Side-chain changes in an antibody Fv against ribosomal protein bL17

This site on bL17, a protein of the bacterial large ribosomal subunit, posed a problem of mixed chemistry. Its largely helical surface set phenylalanines and a histidine among lysines, arginines and acidic residues, so a binder had to cover nonpolar groups while accommodating the charges beside them. Every structure here, and every gain, loss or lack of change, was computed rather than measured.

Target: MRHKHGYRKLNRTSSHRKALLKNLAIAIINEERIETTLPKAKTLRSYVEKLVTKARVGDFNAHRAIFQYLQDKEATKKLLNEIAPKFVGVNGGYTRVIKTRLRRGDASQMAFIEFVK

Starting Fv: VH: DVQLQESGPSLVKPSQTLSLTCSVTGDSISNGGWSWIRKFPGNRLEYMGYVTYDDDTDYNPSLKSRISITRDTSKNQYYLDLNSVTTEDTATYYCANFDLDYWGQGTLVTVSA VL: DIVLTQSPATLSVTPGNSVSLSCRASQSVADYVHWYQQKSHESPRLLIKYADKRESGIPSRFRGRGRGTRFRLSINSVETEDFGMYFCQQHLYMPRTFGGGTKLEIK

Backbone model:
């Protein structure tokens, strides 16, 4: 943790984090399972599950909102038409995180994140 | 008030392409989503597909590669093209918004030799 | 594709009486069912969204209910303007699908 007092640096750091999460979200939507570091997988889980919850509403406003988050046509369509409908009626738990290996060099804990259905 | 109006030929020969226009008034189509639906004789309704902003589309698999939905934001119109029609494509064709709140009046298209 | 089965196909009623129309889905669509009315020579009119949410301007005598695979549209004290076709439609899965319709006619 860079700041022990719980505040963040300038929006630059937040903007980079948003871009990384967006790209990872697009990846898991397209591949339905990806490997990344455990901390990124946990953060991605929260982000992706919020997208699923919004996408499963299924109206035009949901479609527009998901596209605004992802800015990717194919990922937006796949999330809305294929992935999110499977989770209607389910209260969270749309993904799982599975520890895998330690990465060479820095010994980072790796994990898969995947949709449960 | 948003209004939708279908236009195009009422008679099309088998194997030709059925082409319809939906004219939208009272709102811009630029940021919306727009659908085509058809009603066969006997009151069976079939959702055909949609086009949205950035020209994203999704089509009923039953129409496979025969269908194309496009738009022209400068004319505030969107279009249906259905290739290789047969008599079984005879139906009343409706345009509607994405959520199917607003429908056009419908246009009967007959496919006959 | 999700098949929606509407029953009865035709329902004859005297104005003032109440009716209930059925829509059954081939698999769960949660509450993602809409109801439409189509009178002769008119386009479909949205009555109910999401199984039970009546659209603005729709009389309170129209009520929807259901979840999962079973849905109903009730019309309390049918008025002469209510005669026509009624369709259910699911919008959870692509392609969106419609029921075969129930014709509401005067007895």
């Amino acid at each position: 943790m860079r700041h022990k007092h719980g505040y963040r640096k300038l929006n630059r750091t937040s903007s980079h984090r948003k871009a990384l999460l967006k790209n990872l979200a697009i990846a898991i939507i397209n591949e339905e399972r990806i490997e990344t570091t455990l901390p990124k997988a946990k953060t991605l889980r929260s982000y992706v599950e919020k997208l699923v919850t919004k996408a499963r509403v299924g109206d035009f406003n949901a479609h527009r909102a998901i596209f605004q988050y992802l800015q990717d046509k194919e990922a937006t369509k796949k999330l809305l038409n294929e992935i999110a409908p499977k989770f209607v009626g389910v209260n969270g738990g749309y993904t799982r995180v599975i520890k895998t290996r330690l990465r060479r060099g820095d010994a980072s804990q790796m994990a898969f994140i995947e949709f449960v259905k | 008030d948003v209004q939708l109006q279908e236009s195009g030929p009422s008679l099309v020969k088998p194997s030709q392409t059925l082409s319809l226009t939906c004219s939208v008034t009272g709102d811009s189509i630029s940021n919306g989503g727009w659908s085509w639906i058809r009603k066969f004789p006997g009151n069976r309704l079939e959702y055909m597909g949609y086009v949205t902003y950035d020209d994203d589309t999704d089509y009923n698999p039953s129409l496979k590669s025969r269908i194309s939905i496009t738009r022209d934001t400068s004319k505030n119109q969107y279009y249906l093209d259905l290739n290789s029609v047969t008599t079984e494509d005879t139906a009343t064709y409706y345009c509607a918004n994405f959520d199917l709140d607003y429908w056009g009046q419908g246009t009967l298209v007959t496919v006959s030799a | 594709d999700i098949v929606l089965t509407q029953s009865p196909a035709t329902l004859s009623v005297t104005p003032g009486n109440s009716v209930s129309l059925s829509c059954r889905a081939s698999q769960s669509v949660a509450d993602y069912v809409h109801w439409y009315q189509q009178k002769s020579h008119e386009s479909p009119r949205l009555l109910i969204k999401y199984a039970d949410k009546r659209e603005s301007g729709i009389p309170s005598r129209f009520r929807g209910r259901g979840r999962g695979t079973r849905f109903r549209l009730s019309i309390n004290s049918v008025e002469t303007e209510d005669f026509g076709m009624y369709f259910c439609q699911q919008h959870l899965y692509m392609p969106r699908t419609f029921g075969g319709g129930t014709k509401l006619e005067i007895k």

Binder residues are marked HC (heavy chain) or LC (light chain), and unmarked residues belong to the target. Numbering runs sequentially along each chain and follows no antibody scheme.

The first step, LC Y32→W in CDR-L1, was expected to reduce affinity. The tyrosine had hydrogen-bonded to the R56 backbone and rested against R56, V57 and V88. Tryptophan reached G58 but gave up both the bond and V88, suggesting that a larger ring was a poor trade for the hydroxyl.

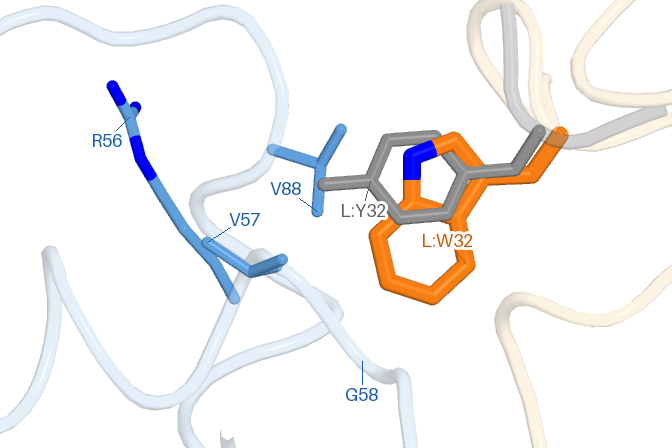
LC Y32→W beside R56, V57, G58 and V88, with the old side chain gray, the new one orange and target residues blue. Throughout, dashed lines are the polar contacts of just the one model drawn; the text goes by what most predictions agree on, which may be fewer bonds.

HC D56→E, in CDR-H2 of the starting design, was predicted to be helpful. Aspartate had formed a salt bridge with K77 but sat near the like charge of E74. Glutamate, one methylene longer, hydrogen-bonded to H63 instead. The new bond and relief from repulsion may have outweighed losing the salt bridge and a bond from LC Y50 to the V57 backbone. This became the best design so far.

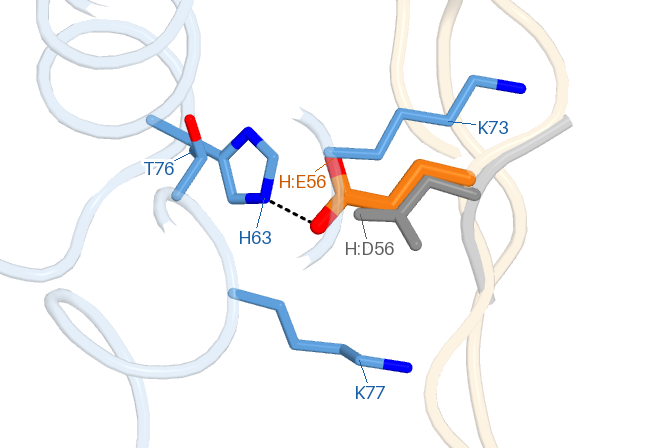
HC D56→E with H63, K73, T76 and K77.

On that background, LC L92→F in CDR-L3 was expected to reduce affinity sharply. Phenylalanine kept leucine's contacts with P85 and V88 and added A55, R56, G58 and A84. Other light-chain contacts also formed, but HC Y50 lost its hydrogen bond to N81, and HC Y53 its bond to the R64 backbone. The extra bulk may have seated one chain at the other's expense.

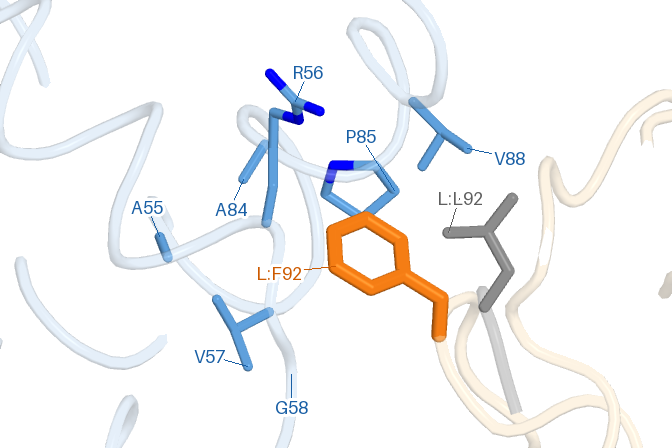
LC L92→F among A55, R56, G58, A84, P85 and V88.

For HC D54→N in CDR-H2, the predicted effect was very harmful. Aspartate had lain against K73, with a backbone hydrogen bond between them, whereas the variant could not be placed reliably on the target. Losing a charge near lysine might have mattered, but the contacts did not establish a cause.

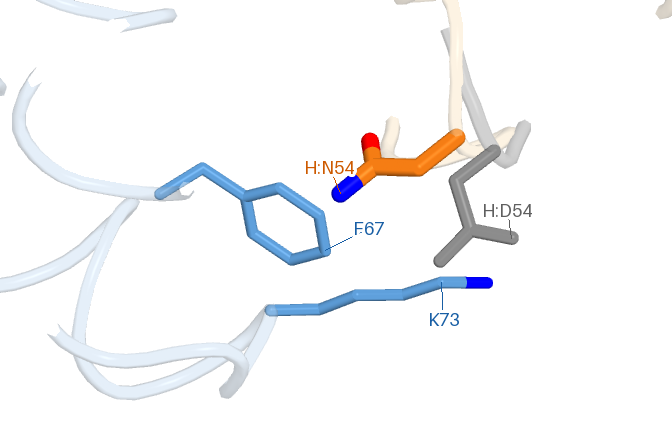
HC D54→N laid onto the earlier design's pose, near F67 and K73.

HC D99→N in CDR-H3 was expected to reduce affinity. The amide preserved the hydrogen bond to the F60 backbone but no longer touched D59. Two contacts gained by the light chain apparently did not compensate.

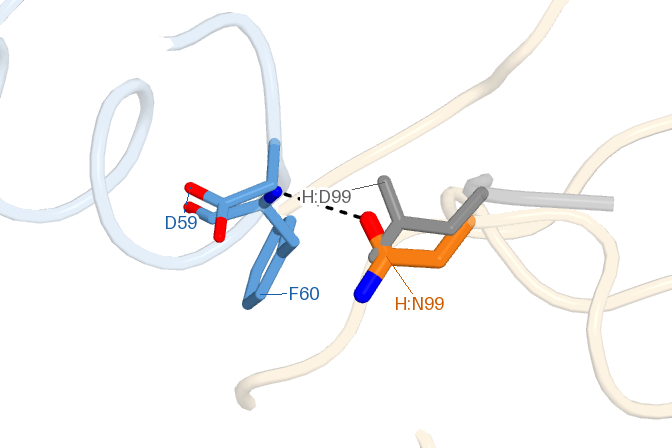
HC D99→N next to D59 and F60.

The next step combined HC G32→D/Y53→S/D99→N across the three heavy-chain loops and was predicted to be very harmful. No dependable complex emerged. HC G32 had only grazed F60, but HC Y53 had covered F60, H63, R64 and F67, a span beyond serine's reach. That loss was a plausible cause, though it could not be separated from the other two substitutions.

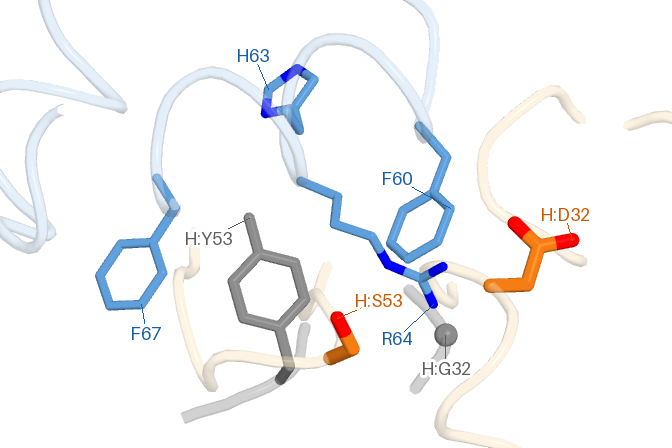
HC G32→D/Y53→S with F60, H63, R64 and F67.

HC E56→Y/T57→L/F98→N, in CDR-H2 and CDR-H3, was expected to reduce affinity greatly. Beforehand, HC E56 had bonded to H63, the HC T57 backbone had bonded to K77, and HC F98 had pressed against D59, F60 and H63. The variant's binding position was uncertain, and no single substitution could be blamed.

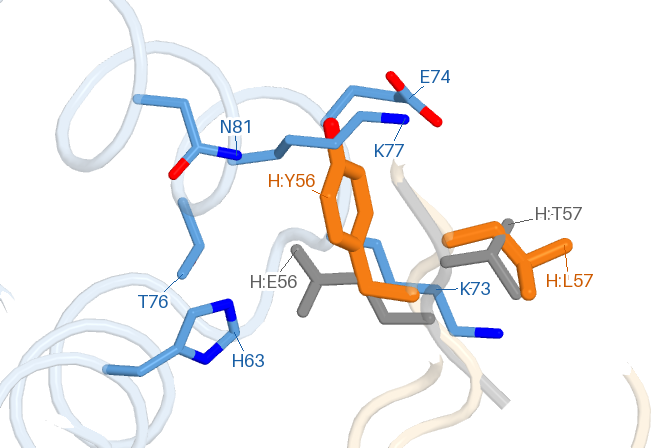
HC E56→Y/T57→L superimposed on the earlier design's pose, with H63, K73, E74, K77 and N81.

HC Y50→F/D54→I/D55→F, all in CDR-H2, was predicted to be harmless but no improvement, and was not kept. Without a hydroxyl, HC F50 lost the bond to N81, and HC Y53 also shed its hydrogen bonds. HC I54 retained the K73 contacts and added F67, perhaps offsetting those losses, while HC position 55 still only brushed K73. A charge at HC position 54 thus seemed dispensable, at least in this combination.

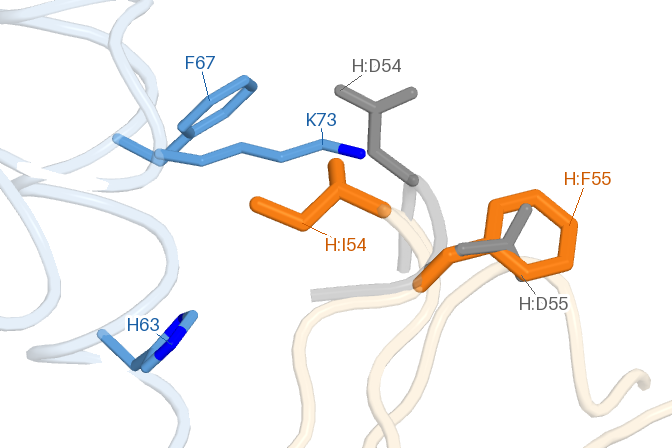
HC D54→I/D55→F near H63, F67 and K73.

With HC D54→H/D58→L/F98→M, a large reduction in affinity was expected. Histidine made only glancing contact with F67 and K73, leucine gave up aspartate's K77 contact and N81 hydrogen bond, and methionine held F60 and H63 but not D59. The binder shifted, and the light chain lost contacts with P85 and V88, so the damage appeared widely spread.

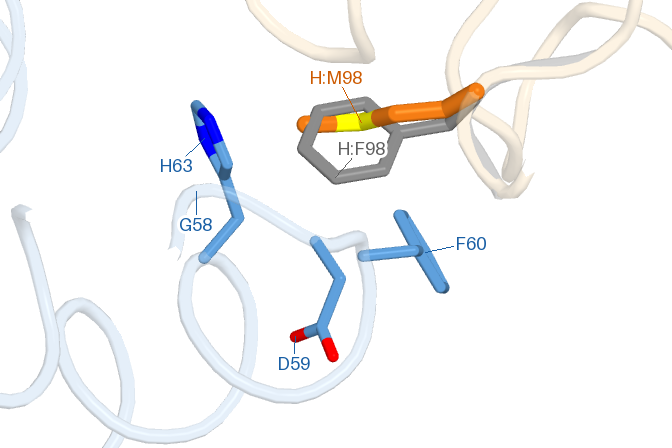
HC F98→M beside G58, D59, F60 and H63, with the old binder laid onto the new pose.

HC D99→F was predicted to be very harmful. Aspartate had touched D59 and bonded to the F60 backbone; with phenylalanine, no convincing arrangement was found. Given the milder effect of asparagine, this suggested a need for a small polar group.

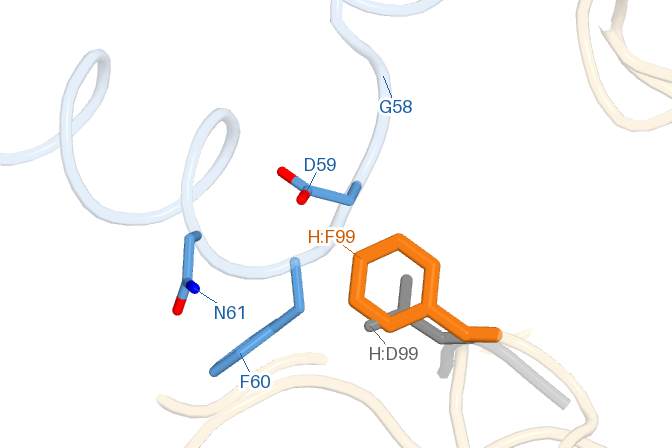
HC D99→F placed on the earlier design's pose, with G58, D59, F60 and N61.

In CDR-H1, HC G32→V was expected to reduce affinity substantially. Valine made fuller contact with F60 than glycine had, while HC Y53 lost its hydrogen bonds to H63 and R64. Those bonds had also vanished in the harmless triple substitution, so the contacts alone did not explain the result. The loop may have needed glycine's small size or backbone freedom.

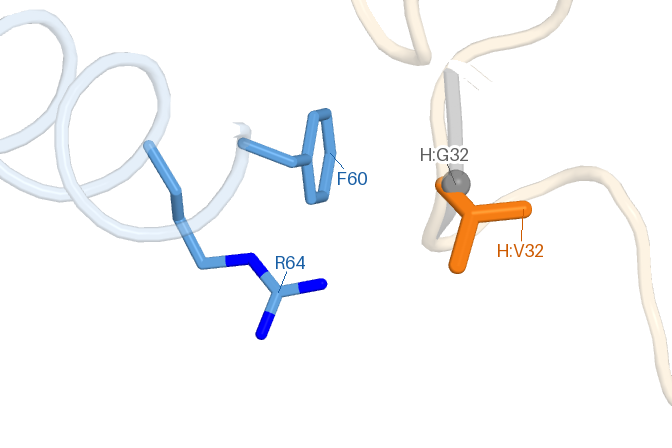
HC G32→V near F60 and R64.

HC F98→Y in CDR-H3 was expected to enhance affinity. The ring still lay against D59, F60 and H63, and the differences appeared in CDR-H2: HC T52 met H63, HC D54 met F67 and HC E56 met K77. This closer packing may have outweighed the loss of the HC Y53 hydrogen bonds. The substitution joined HC D56→E in the best design so far.

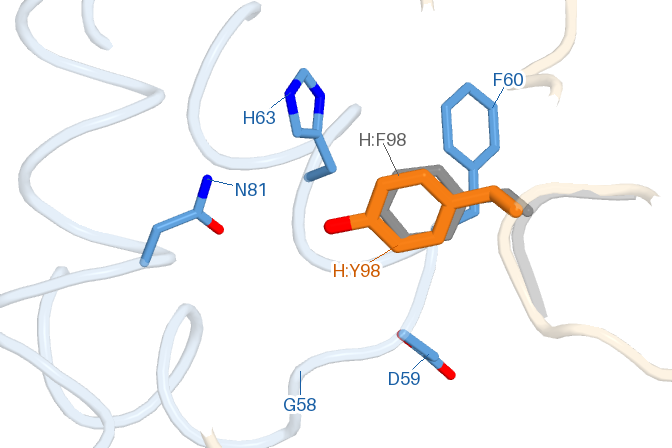
HC F98→Y with G58, D59, F60, H63 and N81.

The following step, HC T52→V/Y53→L/D58→Y in CDR-H2, was predicted to be helpful. Valine touched F60 as well as H63, and leucine added H63 to tyrosine's F60, R64 and F67. HC Y58 stayed against K77 without aspartate's bond to N81. Elsewhere, H63 gained packing from HC Y50 and a hydrogen bond from HC Y98. Compact nonpolar side chains plausibly suited this aromatic patch, although the credit belonged to the set. All three were carried forward.

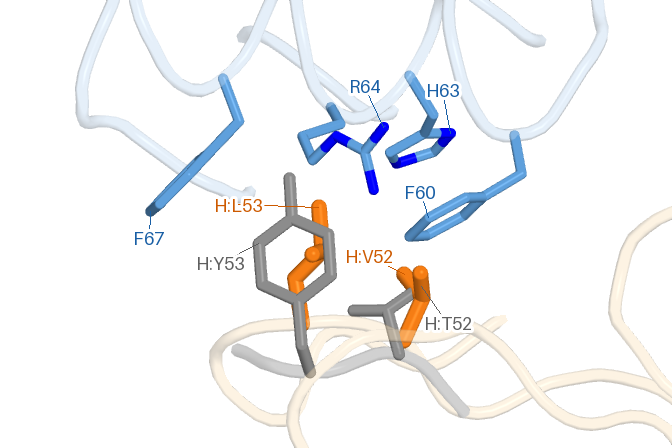
HC T52→V/Y53→L beside F60, H63, R64 and F67.

LC D52→S in CDR-L2 was expected to leave affinity about unchanged. Neither side chain made lasting contact with the target, and the aspartate was retained.

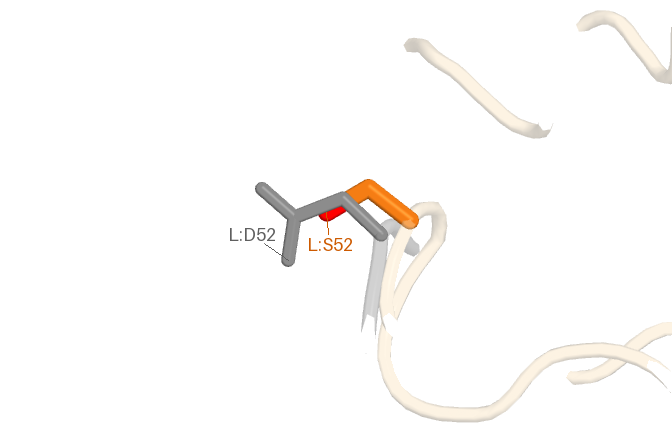
LC D52→S, with no target residue near enough to be drawn.

LC Y32→D was predicted to be harmful. Tyrosine had bonded to the R56 backbone and touched V88, whereas aspartate, probably too short, made no persistent contact. HC Y58 also left K77, and LC Y50 lost its bond to the V57 backbone.

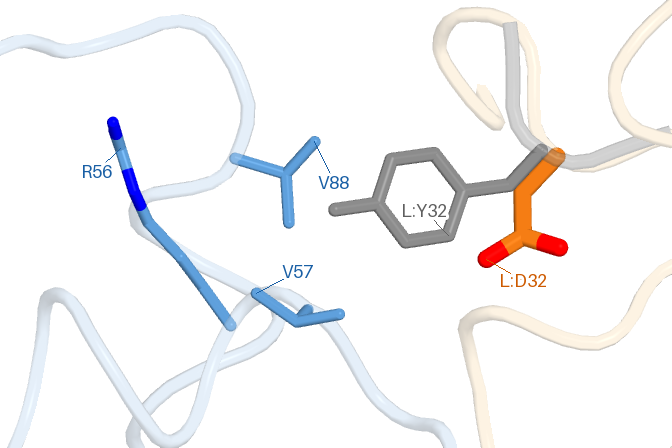
LC Y32→D with R56, V57 and V88.

The best design overall carried HC T52→V/Y53→L/D56→E/D58→Y/F98→Y. Together these substitutions were expected to enhance affinity greatly over the start, and the interface was modelled with confidence.

Final Fv: VH: DVQLQESGPSLVKPSQTLSLTCSVTGDSISNGGWSWIRKFPGNRLEYMGYVVLDDETYYNPSLKSRISITRDTSKNQYYLDLNSVTTEDTATYYCANYDLDYWGQGTLVTVSA VL: DIVLTQSPATLSVTPGNSVSLSCRASQSVADYVHWYQQKSHESPRLLIKYADKRESGIPSRFRGRGRGTRFRLSINSVETEDFGMYFCQQHLYMPRTFGGGTKLEIK

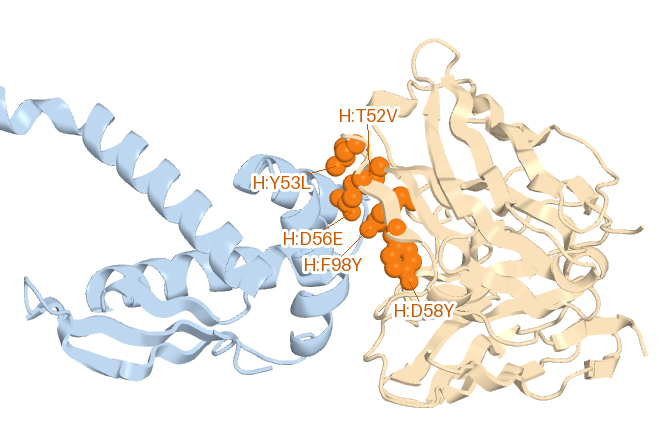
The whole final complex, with the target pale blue, the binder pale orange and side chains that differ from the start as orange spheres.

The predictions favored nonpolar cover over F60, H63 and F67, supplied by HC V52 and HC L53, with hydrogen bonds to H63 from HC E56 and HC Y98. Around that center, they favored aspartate at HC position 99 for the F60 backbone, and the best design kept CDR-H2 backbone bonds to K73 and K77, HC Y58 against K77 and HC Y50 bonded to N81. On the light chain, the preferred residues were LC Y32 for the R56 backbone and LC L92 for P85 and V88. The changes to avoid were added bulk at HC G32, HC D99 or LC L92, asparagine in place of HC D54 or HC D99, and tryptophan or aspartate in place of LC Y32. Touching more of the target did not by itself enhance predicted affinity.